# Side-chain substitutions in a minibinder against an archaeal HEAT repeat protein

The site on this archaeal HEAT repeat domain-containing protein posed a problem of mixed chemistry. Its helices presented aromatic and aliphatic side chains among histidines, carboxylates and arginine, with a C-terminal tail alongside. A binder had to cover the nonpolar surface while accommodating the polar groups within it.

Target sequence: MNKADAKNLLLEEMEEAFYRKDVEYFKALLKHEDFDIRARAVCILVEIAEGEDAVEPICDVLLNDPNALVRHEAAFSLGQMGYAKAVDALISAMLKDDSPFVRHEAAIALGVIGSESARRALIQALNDESKEVRESAEIALVNLDYLAYSRQKGSSSVNSRFARLTGG

Starting sequence of the 84-residue binder: DLDDLFFVVEMMLLDIGRQLREDADEDGDIDEEDVSLMVKIMESEIRVIRKFFDDPETLLLAAELLLSHYLRFIREFQRKNRRS

Predicted complex (target, then binder):
């Protein structure tokens, strides 16, 4: 069986596991040798995991995966999931990841989660060498300001704007 | 052709943004400002992906994953609004 046929069989197996909502299957794929498969597994976990179940495995991917696209996908997914549990890992990635591609996404994700505890780190990121990281930190801080204003006005919503949408 | 791919992705972004704005007008849980922020973030992601990757396989994967995230967002938004 050639490489393309083996990958097609894996993708079919993944599709079946997706419909079964087999969270443990996709957590195992976070260790797969192909970065393509690891990135897909992160994205799928956001779709099928319940509550905070995938947060810690995806934080581990964010901090340790050798591939910048996979780390970027982890940051995006943590923001989409919206749990404060991810904030420390995202701050670390935003300030320390070698790739501005990852640092920019970690900043966006912190803004999406909307935790006030990220504000000081986001202010630091305004001095990042990458224009994309600085712009993302600005977007995130604007969202934190909006959420703080809403709480001051007596709004009942204390969750991030995107966390309500993802059902997290 | 990578330019054609990202043109299609940008057109899908505009279509997604239009759909979300129309649905937000029906008093869902998400206001138009939330939709505008999401669209701005999505546009930023497309520019950043194109800036940092030249490899066609990586770019295709990144575009696929980005669209999957925003399609999930749309489904959740529509699901919440159907109760109304």
């Amino acid at each position: 069986m050639n490489k393309a046929d083996a990958k097609n069989l894996l993708l079919e197996e993944m599709e079946e596991a997706f419909y079964r909502k087999d969270v443990e299957y996709f957590k195992a794929l976070l260790k797969h040798e192909d970065f393509d498969i690891r990135a897909r597994a992160v994205c799928i976990l956001v779709e099928i995991a319940e509550g905070e179940d995938a947060v810690e495995p995806i934080c581990d991917v964010l901090l340790n995966d050798p591939n910048a696209l996979v780390r970027h996908e982890a940051a995006f997914s943590l923001g989409q999931m919206g749990y404060a549990k991810a904030v420390d890992a995202l701050i670390s990635a935003m300030l320390k990841d070698d790739s501005p591609f990852v640092r920019h996404e970690a900043a966006i994700a912190l803004g999406v989660i909307g935790s006030e505890s990220a504000r000081r780190a986001l202010i630091q990121a305004l001095n990042d060498e990458s224009k994309e990281v600085r712009e993302s930190a600005e977007i995130a801080l604007v969202n934190l300001d909006y959420l703080a204003y809403s709480r001051q006005k007596g709004s009942s919503s204390v969750n991030s704007r995107f966390a309500r949408l993802t059902g997290g | 052709d990578l330019d054609d791919l990202f043109f299609v992705v940008e057109m899908m972004l505009l279509d997604i943004g239009r759909q979300l704005r129309e649905d937000a007008d029906e008093d869902g849980d998400i206001d138009e400002e939330d939709v505008s922020l999401m669209v701005k973030i999505m546009e930023s992601e497309i520019r950043v992906i194109r800036k940092f990757f030249d490899d066609p396989e990586t770019l295709l994967l990144a575009a696929e994953l980005l669209l999957s995230h925003y399609l999930r967002f749309i489904r959740e938004f529509q699901r919440k609004n159907r109760r109304s």

Every structure and every statement about binding here came from computation, not measurement. All substitutions were made in the binder, and each mutant was built on, and compared with, the best design so far.

## Helices 2 and 3 against the target's helices

The first mutant carried glutamine in place of Glu33 (helix 2) and aspartate in place of Leu65 (helix 3). The predicted loss was large, and no reliable bound arrangement emerged. Glu33 had only grazed the target's Tyr146, whereas Leu65 had rested against its Ala39, Arg40, Cys43 and Glu73. Burying a carboxylate beside that glutamate was a plausible cause, although the two substitutions were not separated.

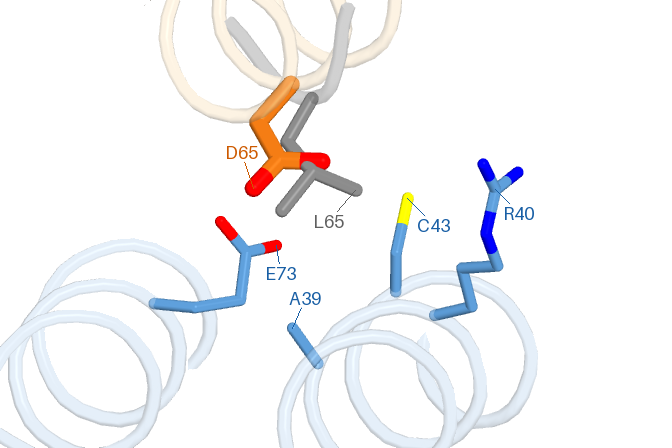
Aspartate in place of Leu65 near the target's Ala39, Arg40, Cys43 and Glu73, with the old side chain gray, the new one orange and target residues blue. In every panel, a dashed line is a polar contact in that particular model; a bond that most other predictions lack is treated as absent in the text.

Aspartate in place of Glu45, in helix 2, reduced predicted binding. The glutamate had formed hydrogen bonds with the target's His72 and His104. Aspartate lost both, yet still lay against the target's Phe76 and near the like charge of its Glu105. One methylene shorter, it apparently kept the repulsion without reaching the histidines.

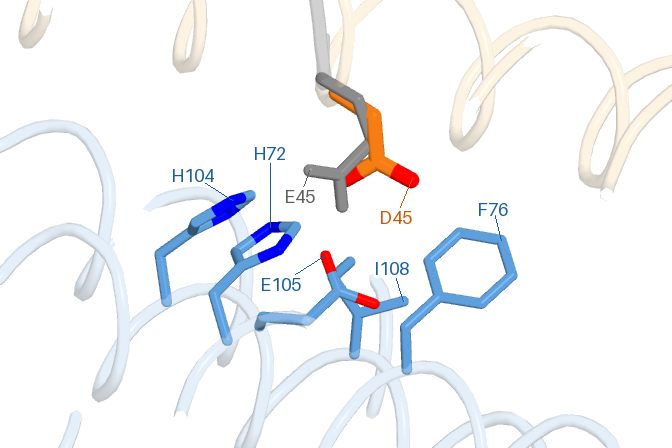
Aspartate in place of Glu45, with the target's His72, Phe76, His104, Glu105 and Ile108.

Isoleucine in place of Ser44, also in helix 2, gave a predicted gain and was carried forward. Serine had scarcely reached the target's His104, while isoleucine packed against its Glu132. The binder's Leu37 and Ile41 also gained contact with the target's Ile139, although helix 3 lost some contacts. The larger nonpolar side chain probably filled spare room and seated helix 2 more closely.

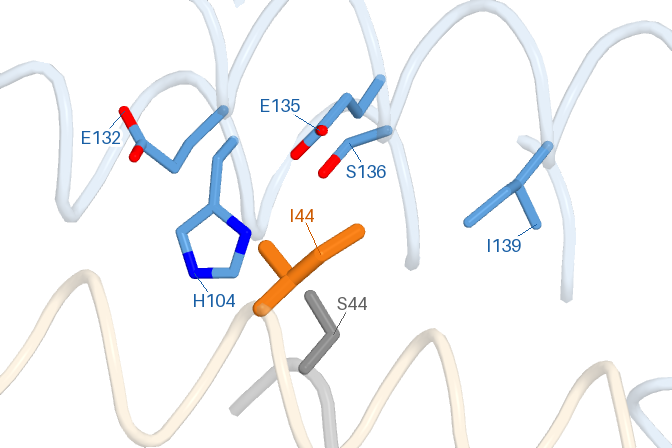
Isoleucine in place of Ser44, with the target's His104, Glu132, Glu135, Ser136 and Ile139.

With tyrosine in place of Glu45, the mutant was a poorer predicted binder. The ring lay against the target's His72, but both histidine hydrogen bonds disappeared. Aromatic contact and relief from the charge of the target's Glu105 seemingly did not compensate.

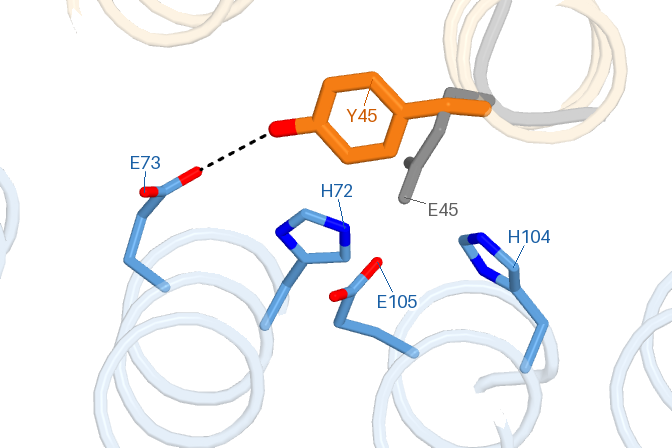
Tyrosine in place of Glu45, with the target's His72, Glu73, His104 and Glu105.

## Positions facing the target's C-terminal tail

Valine in place of Glu33 left predicted binding essentially unchanged and was not kept. In the best design so far, Glu33 formed a salt bridge with the target's Arg161, whereas valine made no lasting contact. The ion pair probably contributed little, as is common where water competes for the charges.

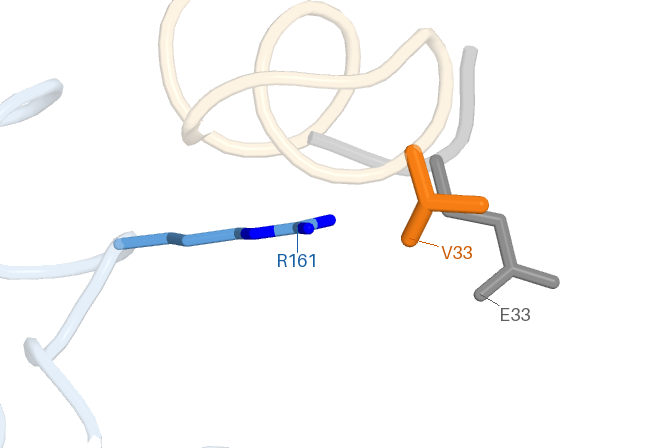
Valine in place of Glu33, with the target's Arg161.

Tyrosine in place of Phe73, in helix 3, produced no clear predicted gain or loss and was also set aside. Phenylalanine had rested on the target's Leu165 and Thr166. Tyrosine packed against the target's Phe76, Gln80 and Thr166, and hydrogen-bonded to Gln80 and the Thr166 backbone. The new bonds may merely have repaid the cost of removing water from the hydroxyl.

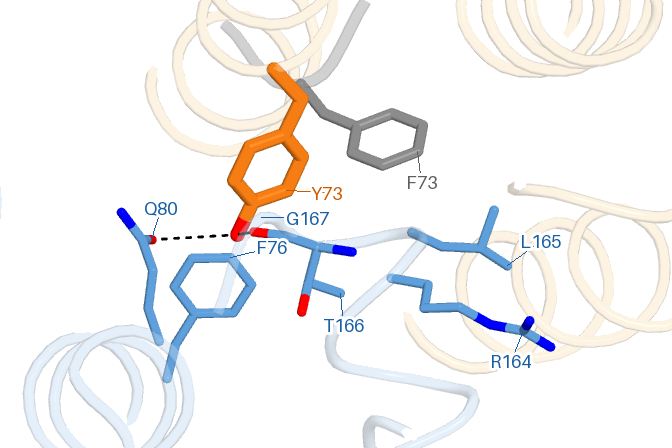
Tyrosine in place of Phe73, with the target's Phe76, Gln80, Arg164, Leu165, Thr166 and Gly167.

Methionine in place of Glu33 was computed to be about neutral, and the glutamate stayed. Like valine, it gave up the salt bridge to the target's Arg161 and found no steady partner. This tolerance pointed, indirectly, to aspartate at position 65 as the source of the first mutant's loss.

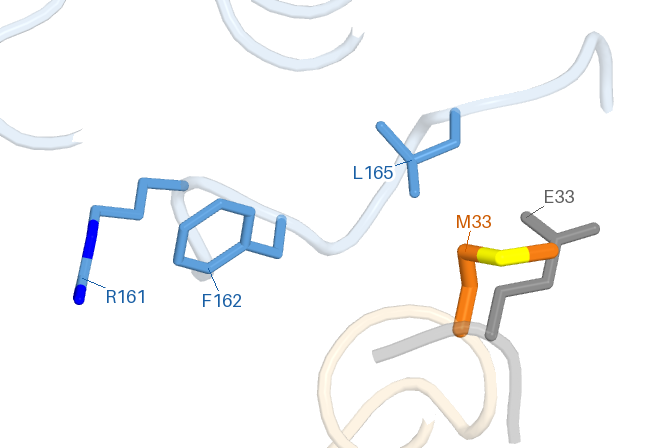
Methionine in place of Glu33, with the target's Arg161, Phe162 and Leu165.

Glycine in place of Asp34, in helix 2, improved predicted binding and joined the best design so far. Aspartate had contacted the target's Leu165 and formed a salt bridge with its Arg161, which glycine only brushed. The contacts did not explain the gain, particularly as glycine usually destabilizes helices.

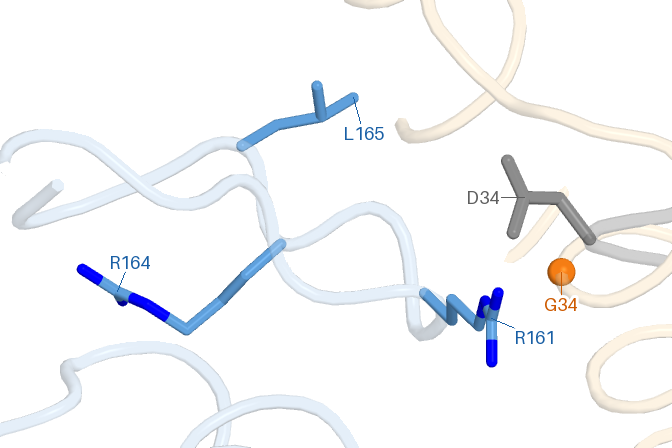
Glycine in place of Asp34, with the target's Arg161, Arg164 and Leu165.

## Helix 2 and the preceding loop

A mutant with lysine in place of Arg47 and leucine in place of Val48, both in helix 2, was expected to bind about as well as before and was not adopted. Arginine had formed salt bridges with the target's Glu132 and Glu135. Lysine kept only the first, and the binder's Lys51 lost its own bridge to Glu132. Leucine, like valine, contacted the target's Phe101, His104 and Glu132. Preserving charge at one position and nonpolar character at the other apparently sufficed.

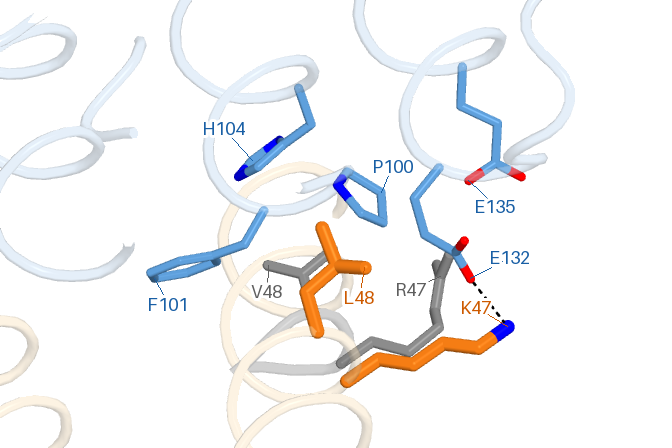
Leucine in place of Val48 and lysine in place of Arg47, with the target's Pro100, Phe101, His104, Glu132 and Glu135.

Glutamate in place of the loop residue Asp31, together with glutamine in place of Arg47, was computed to be unfavorable. Neither new side chain held a steady contact, so the salt bridges from position 31 to the target's Arg161 and from position 47 to its Glu132 and Glu135 all vanished. Either substitution, or both, could have caused the loss.

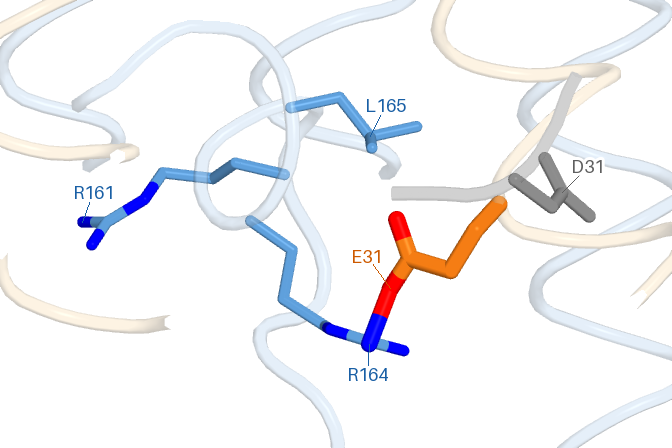
Glutamate in place of Asp31, with the target's Arg161, Arg164 and Leu165.

Leucine in place of Ile30, in the same loop, and glutamate in place of Phe52, in helix 2, yielded a better predicted binder, and both were retained. Ile30 had lacked a steady contact, and leucine only skimmed the target's Arg161 and Leu165. Phe52 had rested on the target's Pro100, whereas glutamate hydrogen-bonded to its Ser99 and lay against its Phe101. The binder's Lys51 also gained packing against the target's Glu132. A polar group may have suited this edge of the site, but neither substitution was tested alone.

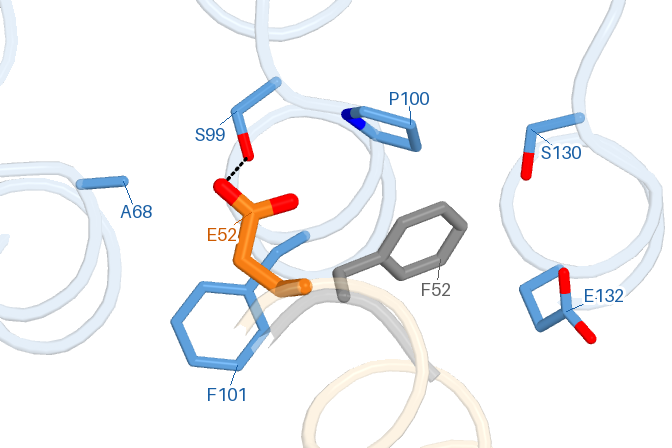
Glutamate in place of Phe52, with the target's Ala68, Ser99, Pro100, Phe101, Ser130 and Glu132.

Threonine in place of Glu45 brought a large predicted loss. It still touched the target's His104 but formed neither histidine hydrogen bond. Aspartate, tyrosine and threonine had thus all forfeited the same bonds, suggesting that the position needed both the reach and the carboxylate of glutamate. Threonine's low helix propensity may have added to the cost.

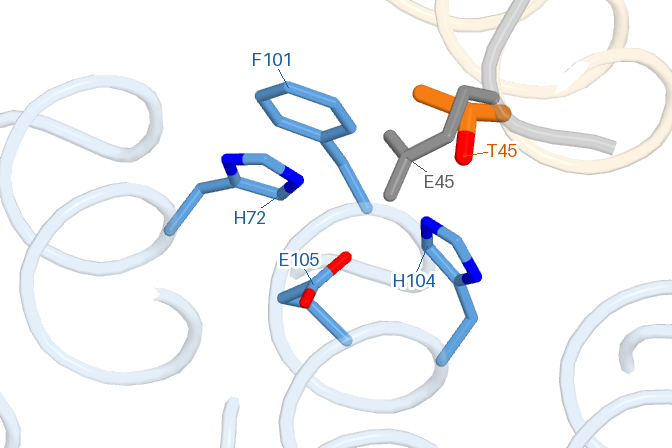
Threonine in place of Glu45, with the target's His72, Phe101, His104 and Glu105.

## Positions around the central histidines

With leucine in place of Arg72, in helix 3, the mutant was expected to be a weaker binder. Arginine had packed and formed a salt bridge with the target's Glu47, which leucine hardly reached. That carboxylate was presumably better served by a long, positively charged partner.

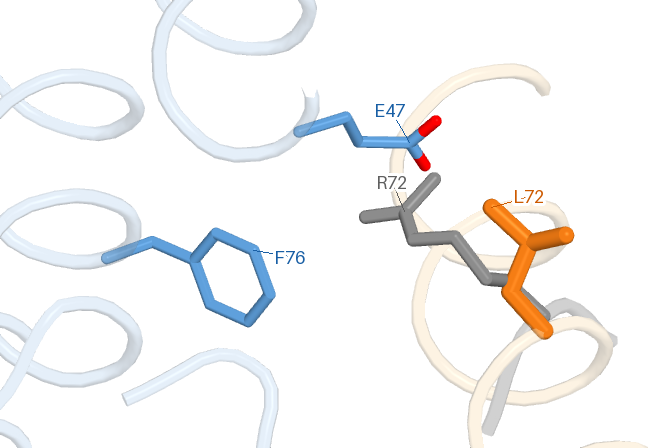
Leucine in place of Arg72, with the target's Glu47 and Phe76.

Leucine in place of Val48, this time alone, made no appreciable difference to predicted binding, so valine remained. Leucine kept the contacts with the target's Phe101, His104 and Glu132 and added its Pro100, while the binder's Lys51 lost packing against Glu132. The patch seemed to accept either aliphatic side chain.

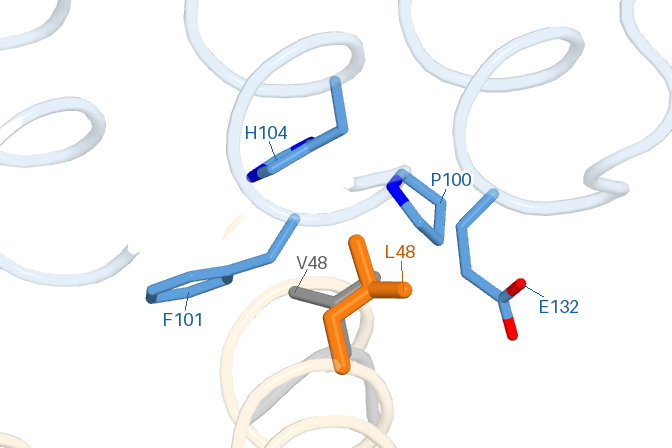
Leucine in place of Val48, with the target's Pro100, Phe101, His104 and Glu132.

Predicted binding was reduced by glutamate in place of Asp31 on its own. Here glutamate preserved the salt bridge to the target's Arg161 and also packed against it, so these contacts did not account for the loss. The shorter aspartate may have suited the loop's geometry better. The result also meant that the earlier paired loss could not be assigned simply to glutamine at position 47.

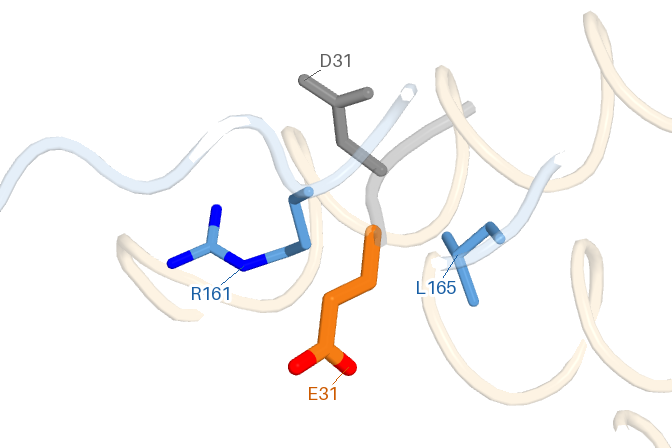
Glutamate in place of Asp31, with the target's Arg161 and Leu165.

Glutamate in place of Phe73 led to a predicted loss. The ring had packed on the target's Leu165, whereas glutamate made only glancing contact with its Leu165, Gly167 and Gly168. Since tyrosine had been tolerated, the position probably needed a broad, uncharged surface against the tail.

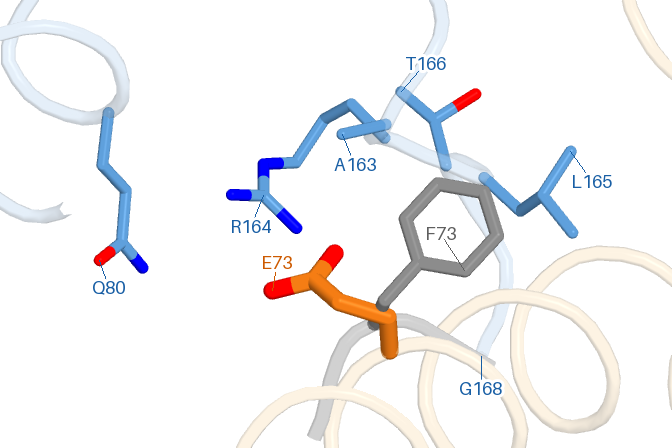
Glutamate in place of Phe73, with the target's Gln80, Ala163, Arg164, Leu165, Thr166 and Gly168.

## What the target wanted from a binder

The best design overall carried leucine in place of Ile30, glycine in place of Asp34, isoleucine in place of Ser44 and glutamate in place of Phe52. It was a far better predicted binder than the starting design, and its interface was modelled with confidence.

Final sequence: DLDDLFFVVEMMLLDIGRQLREDADEDGDLDEEGVSLMVKIMEIEIRVIRKEFDDPETLLLAAELLLSHYLRFIREFQRKNRRS

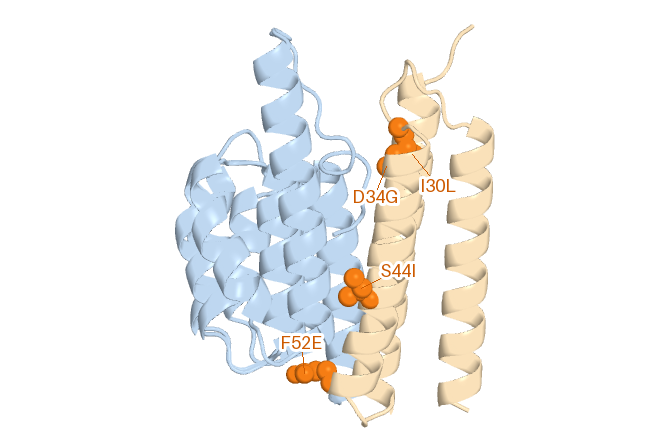
The final complex, with the target pale blue, the binder pale orange and the side chains that differ from the start shown as orange spheres.

The predictions favored a glutamate at binder position 45, bonded to the target's His72 and His104 and flanked by nonpolar side chains: isoleucine at 44 and valine or leucine at 48. The binder's Leu37, Ile41, Ile49, Phe53 and Leu61, never varied, covered the target's Ile139, Ile108, Phe101, Leu69 and Phe35.

Around this core, the predictions favored arginine at binder position 72 opposite the target's Glu47, an aromatic ring at 73 against the tail, aspartate at 31 and glycine at 34. Leucine at 30 and glutamate at 52 were supported only as a pair, and the need for a positive charge at 47 remained unresolved. Position 33 was permissive, so a modelled salt bridge was not in itself a sign of importance.

The predictions argued against shortening or replacing the binder's Glu45, lengthening its Asp31, removing the charge of its Arg72, and placing a carboxylate at position 73 or, less certainly, at 65.